Student: The target is a putative chorismate mutase: MDLADIRREIDQVDDELVNLLEKRMELVSQVVAYKQSSGRAILDRAREQAILDKVAAHVENKQYVETIVDSFADLMRHSREYQNKNLS

The starting nanobody, numbered sequentially along its chain, is: EVQLVESGGGLVQPGGSLTLSCAASGFTFSRSDMAWYRQAPGKKRELVAAIDYLSNTDYMDSVKGRFTISRDNAKNSVYLQMNSLRAEDTAVYYCARDSVSPFRKTSWGQGTLVTVSS

In silico complex, binder last:
Amino acid sequence: MDLADIRREIDQVDDELVNLLEKRMELVSQVVAYKQSSGRAILDRAREQAILDKVAAHVENKQYVETIVDSFADLMRHSREYQNKNLS
Amino acid sequence: EVQLVESGGGLVQPGGSLTLSCAASGFTFSRSDMAWYRQAPGKKRELVAAIDYLSNTDYMDSVKGRFTISRDNAKNSVYLQMNSLRAEDTAVYYCARDSVSPFRKTSWGQGTLVTVSS
């Protein structure tokens, strides 16, 4: 498989990642609506730890585990930033 | 080099109050998540309170309503206000540049001792 073929396959994976991220953001928006009505805090440190532990356990090829876990940590930071902007 | 310097520990009676301070340098403080941990003799270090770069906070259950974490980005400092102190709060308290990821290095201060005793 040459570089152009590899990049084409990455593009296909990226399309699916975008769809999943959009679905994730739809759920985050529901969390925002819930927090507005309930007054719940945005940061849940124990939940974030539990999510990353599950992600690490789910990764089959462990040479990718650090990259995948850190990517999820950044997703959660961006989610909290979105929530902050939308909870006023 | 990341540096975290705690201060404000001491001896206090049950029901008393203390304010811990942590001066930070060597990293972009305003973009960083920070926390206070504590370690009692013979026990593992445990998270007490967390504050993210947006000032969202979270607390361990036993300190909710008694402790308040805060930050001052202009002073590169994080604080822990401890009220209604109990004997069980006796520990060395550590300031940390916090991370939930096991692959990101948590940076620690040297700690400040808090003793709650009659």
């Amino acid at each position: 498989m040459d570089l152009a073929d590899i990049r084409r396959e990455i593009d296909q994976v990226d399309d699916e990642l975008v769809n999943l991220l959009e679905k994730r953001m739809e759920l985050v928006s529901q969390v925002v609506a819930y927090k507005q009505s309930s007054g719940r805090a945005i940061l849940d440190r124990a939940r974030e730890q539990a999510i990353l532990d599950k992600v690490a356990a789910h990764v089959e090829n462990k040479q990718y585990v650090e990259t995948i876990v850190d990517s999820f940590a950044d997703l959660m930071r961006h989610s909290r930033e979105y929530q902050n902007k939308n909870l006023s | 080099e990341v540096q975290l310097v705690e201060s404000g520990g001491g001896l206090v009676q049950p029901g008393g109050s203390l304010t811990l301070s942590c001066a930070a340098s060597g990293f972009t403080f305003s973009r960083s998540d920070m926390a206070w941990y504590r370690q009692a003799p013979g026990k593992k270090r445990e998270l007490v309170a967390a504050i993210d770069y947006l000032s969202n906070t979270d607390y361990m259950d036993s300190v909710k309503g008694r402790f308040t974490i805060s930050r001052d980005n202009a002073k590169n400092s994080v604080y822990l206000q401890m009220n209604s102190l109990r004997a069980e709060d006796t520990a060395v308290y550590y300031c940390a540049r916090d991370s939930v990821s096991p692959f990101r290095k948590t940076s620690w201060g040297q700690g400040t001792l808090v003793t709650v005793s009659s």

Tutor: All structures and binding changes here are computed predictions, unconfirmed by measurement.

Student: Does the swap V100E in CDR3 reduce how well the binder holds onto the target?

Tutor: No, the predicted hold is about the same, so the starting design remains the reference, our best so far. Valine lies against target Arg45 and Leu52. Glutamate keeps the Leu52 contact and forms a salt bridge with target Arg80, but sits near the target's negative Glu48, while binder Tyr37 loses its hydrogen bond to Arg45. Gains and costs may cancel.

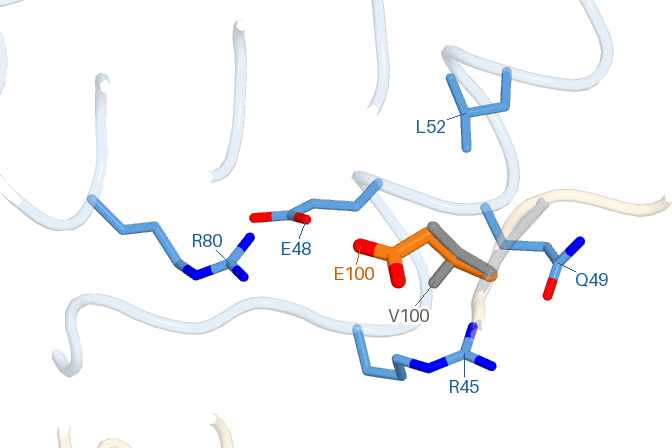
V100E, with the old side chain gray, the new one orange, and target residues including Arg45, Glu48 and Arg80 blue. The close-ups each come from a single predicted structure, whose polar contacts are dashed; the text counts only contacts that most of the models share.

Student: Which better describes the A50V design: a stronger binder than the reference, or a weaker one?

Tutor: A stronger one, by prediction, and it becomes the reference. This CDR2 alanine only grazes target Leu43, whereas valine rests against both Leu43 and Arg45. Its two extra methyl groups probably fill spare room at the interface.

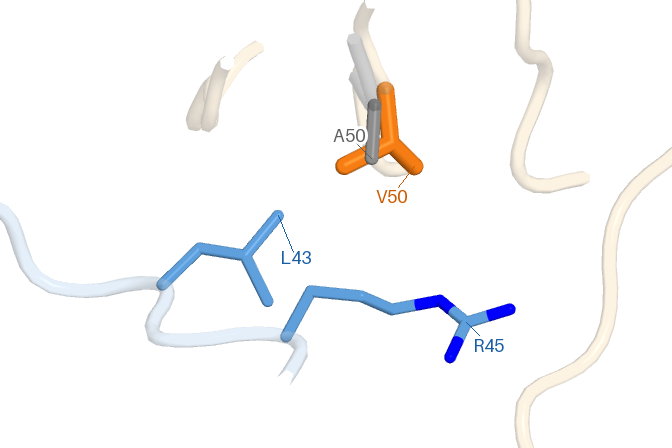
A50V beside target Leu43 and Arg45.

Student: Is the D52Y design a weaker or stronger partner for the target?

Tutor: Far weaker, the predictions suggest. Binder Asp52, in CDR2, lies against target Arg80 and forms a salt bridge with it. The tyrosine design cannot be placed reliably, so its contacts are unknown, but lost charge and added bulk are plausible causes.

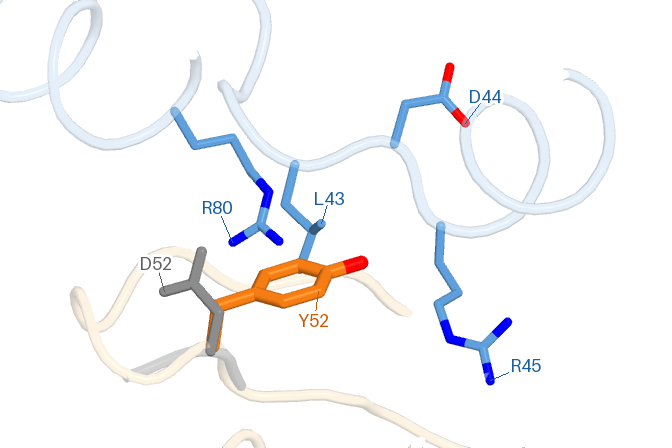
D52Y laid onto the earlier design's pose, with target Leu43, Arg45 and Arg80.

Student: How does D58R fare against the target compared with the reference?

Tutor: It is predicted to fare far worse. Binder Asp58, also in CDR2, touches target Leu43 and Arg45 and hydrogen-bonds to the Arg45 backbone. Target Asp44 is close, so a positive charge might look attractive, yet no dependable pose emerges. Arginine may be unable to replace that short backbone link.

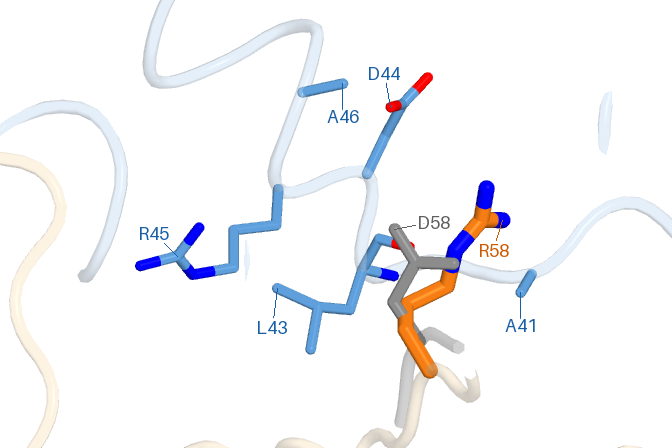
D58R near target Leu43, Asp44 and Arg45.

Student: Do D58G and R104K together loosen the binder's hold?

Tutor: Yes, the computed hold is greatly reduced. Glycine removes the side chain that bonds to the target's Arg45 backbone. Lysine keeps the charge of CDR3's Arg104, which pairs with target Asp70 and Asp74, but changes its geometry. The new contacts are uncertain, and neither swap can be blamed alone.

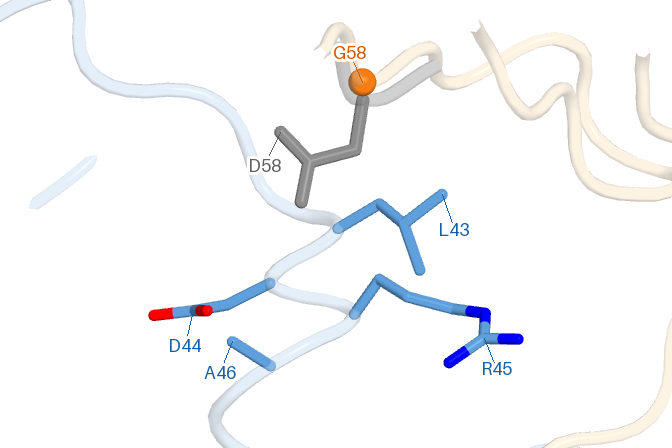
D58G with target Leu43, Asp44 and Arg45.

Student: Does S101K with F103Y make a stronger binder than the reference, or a weaker one?

Tutor: A weaker one, as modelled. In CDR3, lysine turns serine's hydrogen bond to target Asp70 into a salt bridge. Tyrosine adds hydrogen bonds to Asp70 and the target's Glu66 backbone, but gives up phenylalanine's contact with target Val65. Binder Arg104 also loses Asp70, so the newcomers may simply displace an existing partner.

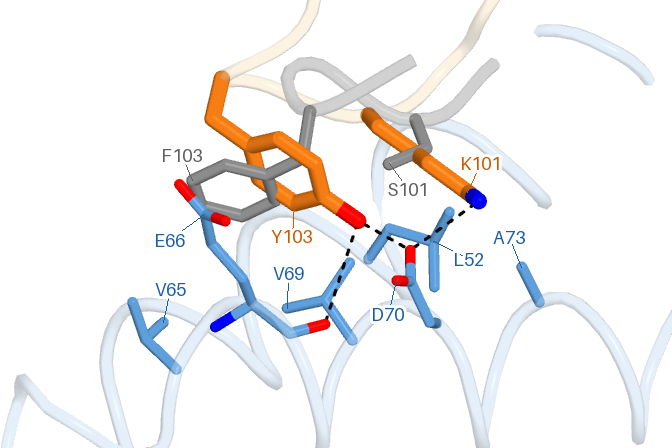
S101K and F103Y near target Val65, Glu66, Val69 and Asp70.

Student: Is the design with Y53D and S101N a weaker or stronger partner?

Tutor: Stronger, it appears from the predictions, and both swaps join the reference. In CDR2, Tyr53 leans on target Arg77, while aspartate forms a salt bridge with it. Binder Leu54 gains contact with that arginine as binder Arg31 and Asp33 lose theirs. In CDR3, asparagine preserves serine's hydrogen bond to target Asp70. The new charge pair is a tempting explanation, but neither swap is isolated.

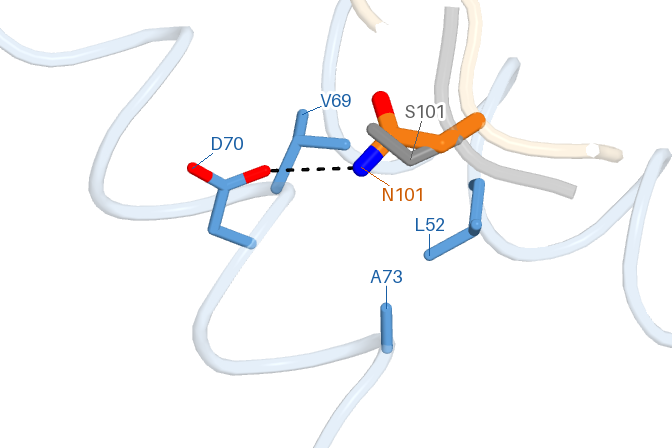
S101N beside target Val69, Asp70 and Ala73.

Student: How does N56R with P102S fare against the reference?

Tutor: Far worse, by prediction. Binder Asn56 in CDR2 nestles against target Ile42 and Leu43, while Pro102 in CDR3 only brushes the target. Arginine might crowd its site, or losing proline might loosen the loop, but there is no trustworthy pose to decide from.

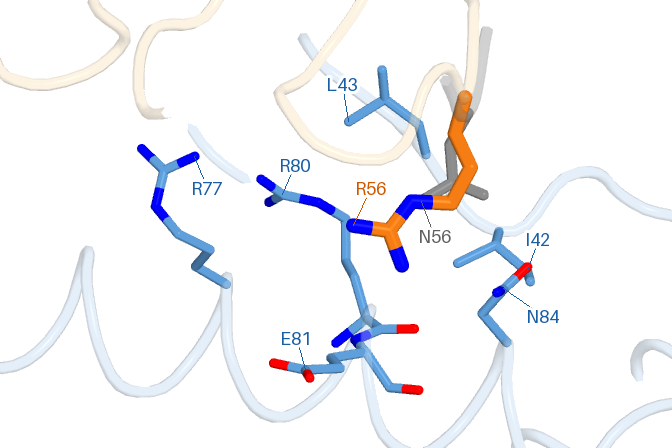
N56R with target residues including Ile42, Leu43 and Arg80.

Student: Do D33F and T106I reduce the binder's hold?

Tutor: No, the predicted hold becomes firmer, and this is the new reference. Binder Asp33 in CDR1 has no stable target contact by now, whereas phenylalanine settles against target Leu43 and Arg80. In CDR3, threonine has no lasting contact and isoleucine just reaches target Arg45, to which binder Ser99 gains a backbone hydrogen bond. The ring may cover exposed nonpolar surface, though the credit belongs to the pair.

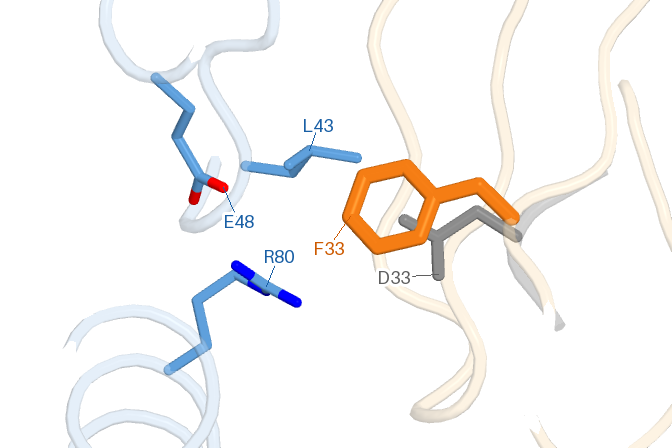
D33F beside target Leu43, Glu48 and Arg80.

Student: Which describes D58W: a stronger binder or a weaker one?

Tutor: A weaker one, as computed. Tryptophan still touches target Leu43 but loses aspartate's hydrogen bond to the Arg45 backbone, and binder Leu47 also slips off that arginine. A new salt bridge between binder Asp53 and target Arg80 apparently cannot compensate.

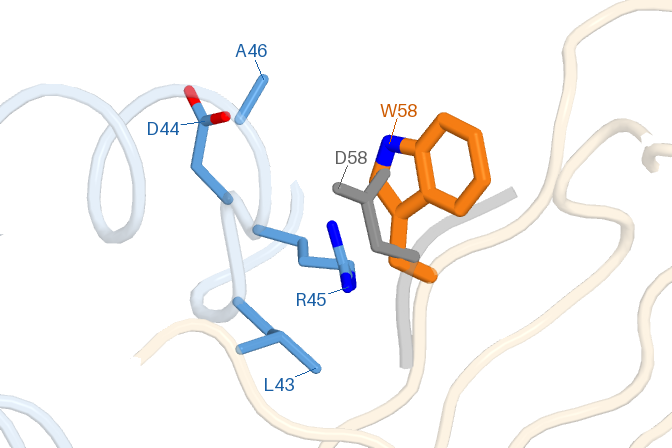
D58W near target Leu43, Asp44 and Arg45.

Student: Is the D52E design a weaker or stronger partner?

Tutor: Weaker, according to the predictions. Glutamate keeps both the salt bridge to target Arg80 and the contact with target Leu43, but binder Phe33 loses its own contact with Leu43. One extra methylene may disturb neighbouring packing, suggesting that length matters here as well as charge.

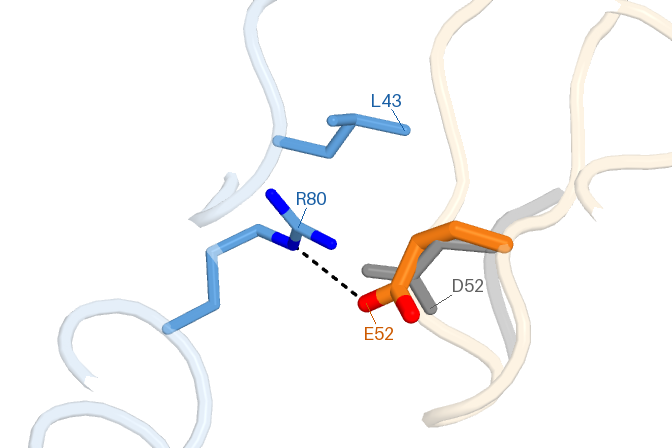
D52E with target Leu43 and Arg80.

Student: How does V100H with R104Y fare?

Tutor: It is expected to fare worse. Histidine retains valine's contacts, reaches target Leu52 and hydrogen-bonds to target Glu48. Tyrosine, however, only skims target Asp70, where arginine makes a salt bridge. Losing that charge pair could outweigh the additions, although histidine may carry its own cost.

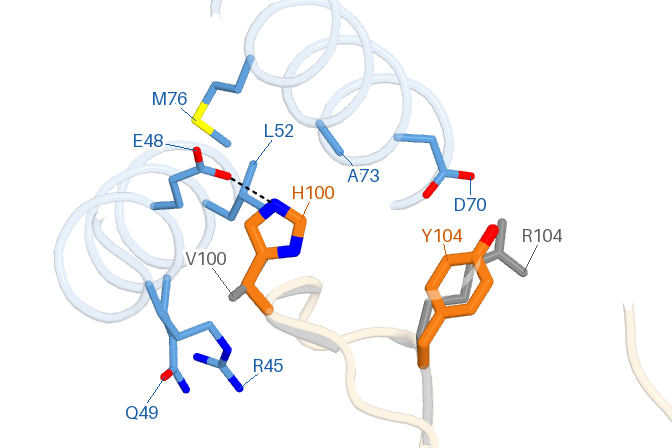
V100H and R104Y near target Glu48, Leu52 and Asp70.

Student: Does combining D52Y with D58K weaken the hold?

Tutor: Yes, the modelled hold is much reduced, and no reliable pose is found. These swaps remove the binder aspartates that engage target Arg80 and the Arg45 backbone. The result is consistent with the large predicted loss from D52Y alone.

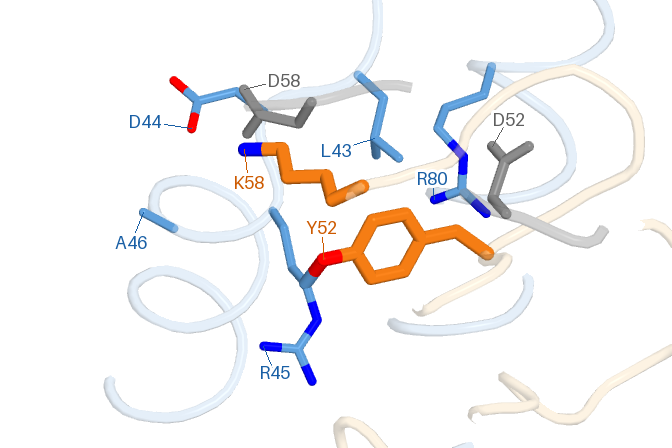
D52Y and D58K with target Asp44, Arg45 and Arg80.

Student: Is D98S with P102L better described as a stronger binder or a weaker one?

Tutor: A far weaker one, by prediction. Binder Asp98 in CDR3 forms a salt bridge with target Arg45, while serine finds no steady partner. Binder Tyr37 and Ser99 lose their hydrogen bonds to Arg45 too. Leucine, like proline, hardly meets the target. The network around Arg45 seems to unravel, though either swap could contribute.

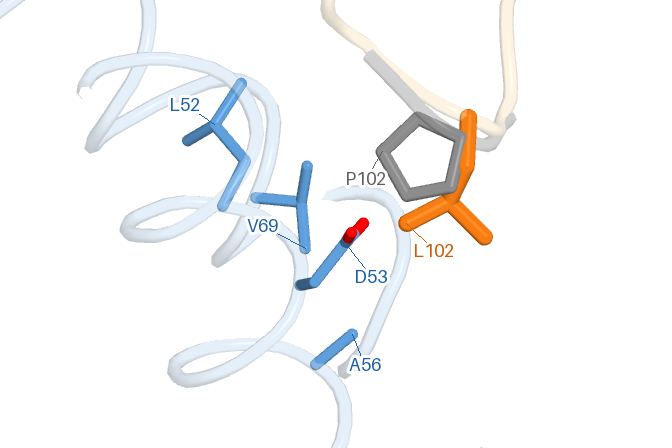
P102L near target Leu52, Asp53, Ala56 and Val69.

Student: Do D58Y and S99I make a weaker or stronger partner?

Tutor: Much weaker, the predictions indicate. Tyrosine loses aspartate's bond to the target's Arg45 backbone and scarcely reaches target Leu43. Isoleucine, in CDR3, loses serine's backbone hydrogen bond to Arg45, and binder Val50 also loses that arginine. Again, a loosened grip on Arg45 is a likely cause.

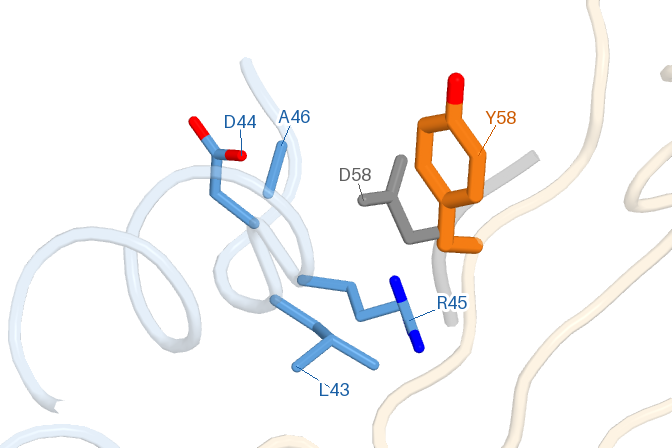
D58Y beside target Leu43, Asp44 and Arg45.

Student: How does V100Y with F103Y compare with the reference?

Tutor: It fares far worse in the predictions. Binder Tyr100 keeps valine's contacts and adds target Leu52, plus hydrogen bonds with target Glu48 and Gln49. Binder Tyr103 touches the same residues as phenylalanine. Binder Ser99 loses its bond to target Arg45, but the contacts do not explain so large a drop.

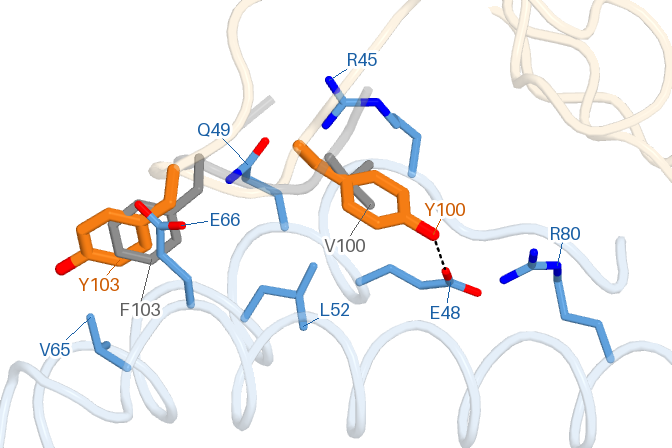
V100Y and F103Y with target Glu48, Gln49, Val65 and Glu66.

Student: Do D52K and D58K reduce the hold on the target?

Tutor: Yes, the predicted hold falls sharply. Two binder aspartates that engage target Arg80 and the Arg45 backbone become positive lysines. Repulsion from those arginines is a reasonable inference, though the design cannot be positioned with confidence.

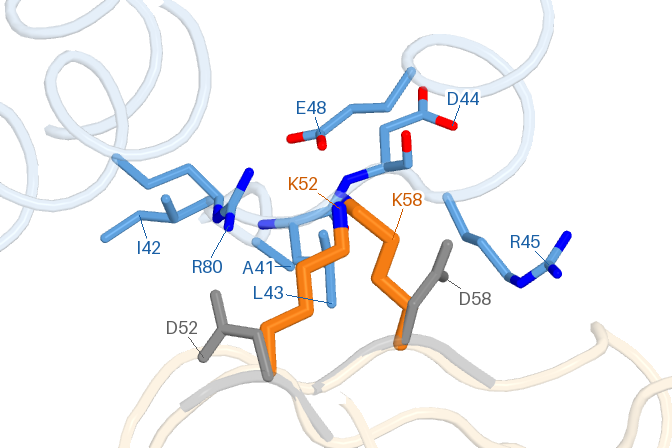
D52K and D58K laid onto the earlier design's pose, with target Asp44, Arg45 and Arg80.

Student: Which describes S99T: a stronger binder than the reference, or a weaker one?

Tutor: Neither; it is predicted to bind about equally, so the reference stands. Threonine keeps serine's backbone hydrogen bond to target Arg45, and binder Phe103 picks up target Ala56. A backbone interaction can plausibly tolerate such a small side-chain change.

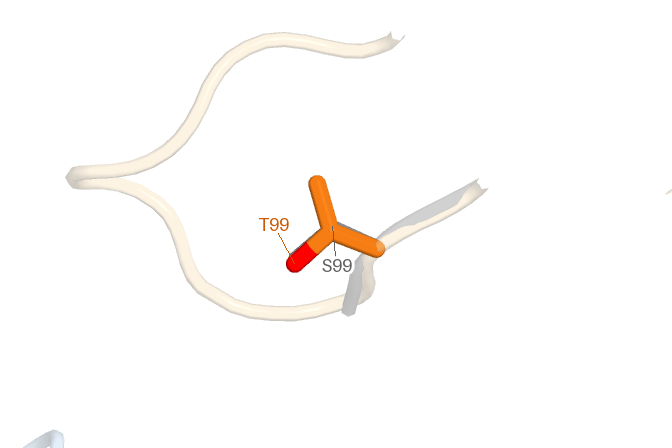
S99T, with no target residue close enough to be drawn.

Student: Which design is best overall?

Tutor: The one carrying D33F, A50V, Y53D, S101N and T106I. It has a confidently modelled interface and is predicted to bind far better than the start: EVQLVESGGGLVQPGGSLTLSCAASGFTFSRSFMAWYRQAPGKKRELVAVIDDLSNTDYMDSVKGRFTISRDNAKNSVYLQMNSLRAEDTAVYYCARDSVNPFRKISWGQGTLVTVSS

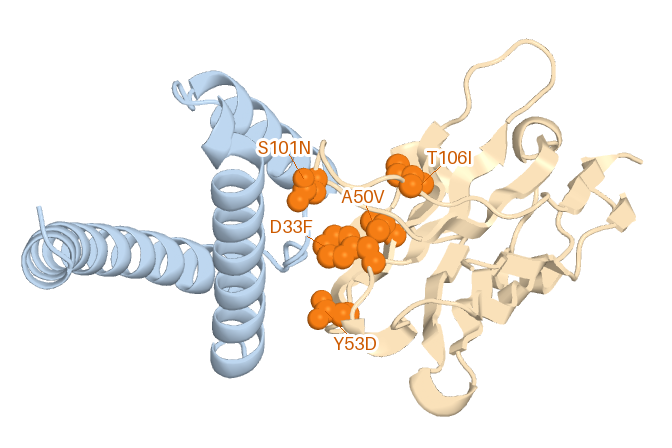
The final complex, with the target pale blue, the binder pale orange and side chains that differ from the start as orange spheres.

Student: What does this target want from a binder?

Tutor: The predictions favor acids and close packing around the target's arginines. Target Arg45 takes a salt bridge from binder Asp98, hydrogen bonds from Tyr37, Asp58 and Ser99, and nonpolar contact from Leu47, Val50 and Val100. Target Arg80 pairs with the binder's short Asp52, with the ring of binder Phe33 alongside, and target Arg77 meets binder Asp53 and Leu54. Elsewhere, binder Asn101 and Arg104 give target Asp70 a polar and a positive partner, while binder Phe103 covers target Val65, Glu66 and Val69.

They disfavor replacing binder Asp52, even with glutamate, or Asp58, despite its negative neighbour. Paired swaps that put positive residues into CDR2, or rings at binder position 100, also fare poorly. Extra contacts alone do not ensure better predicted binding, especially when existing links to target Arg45 or Asp70 are lost.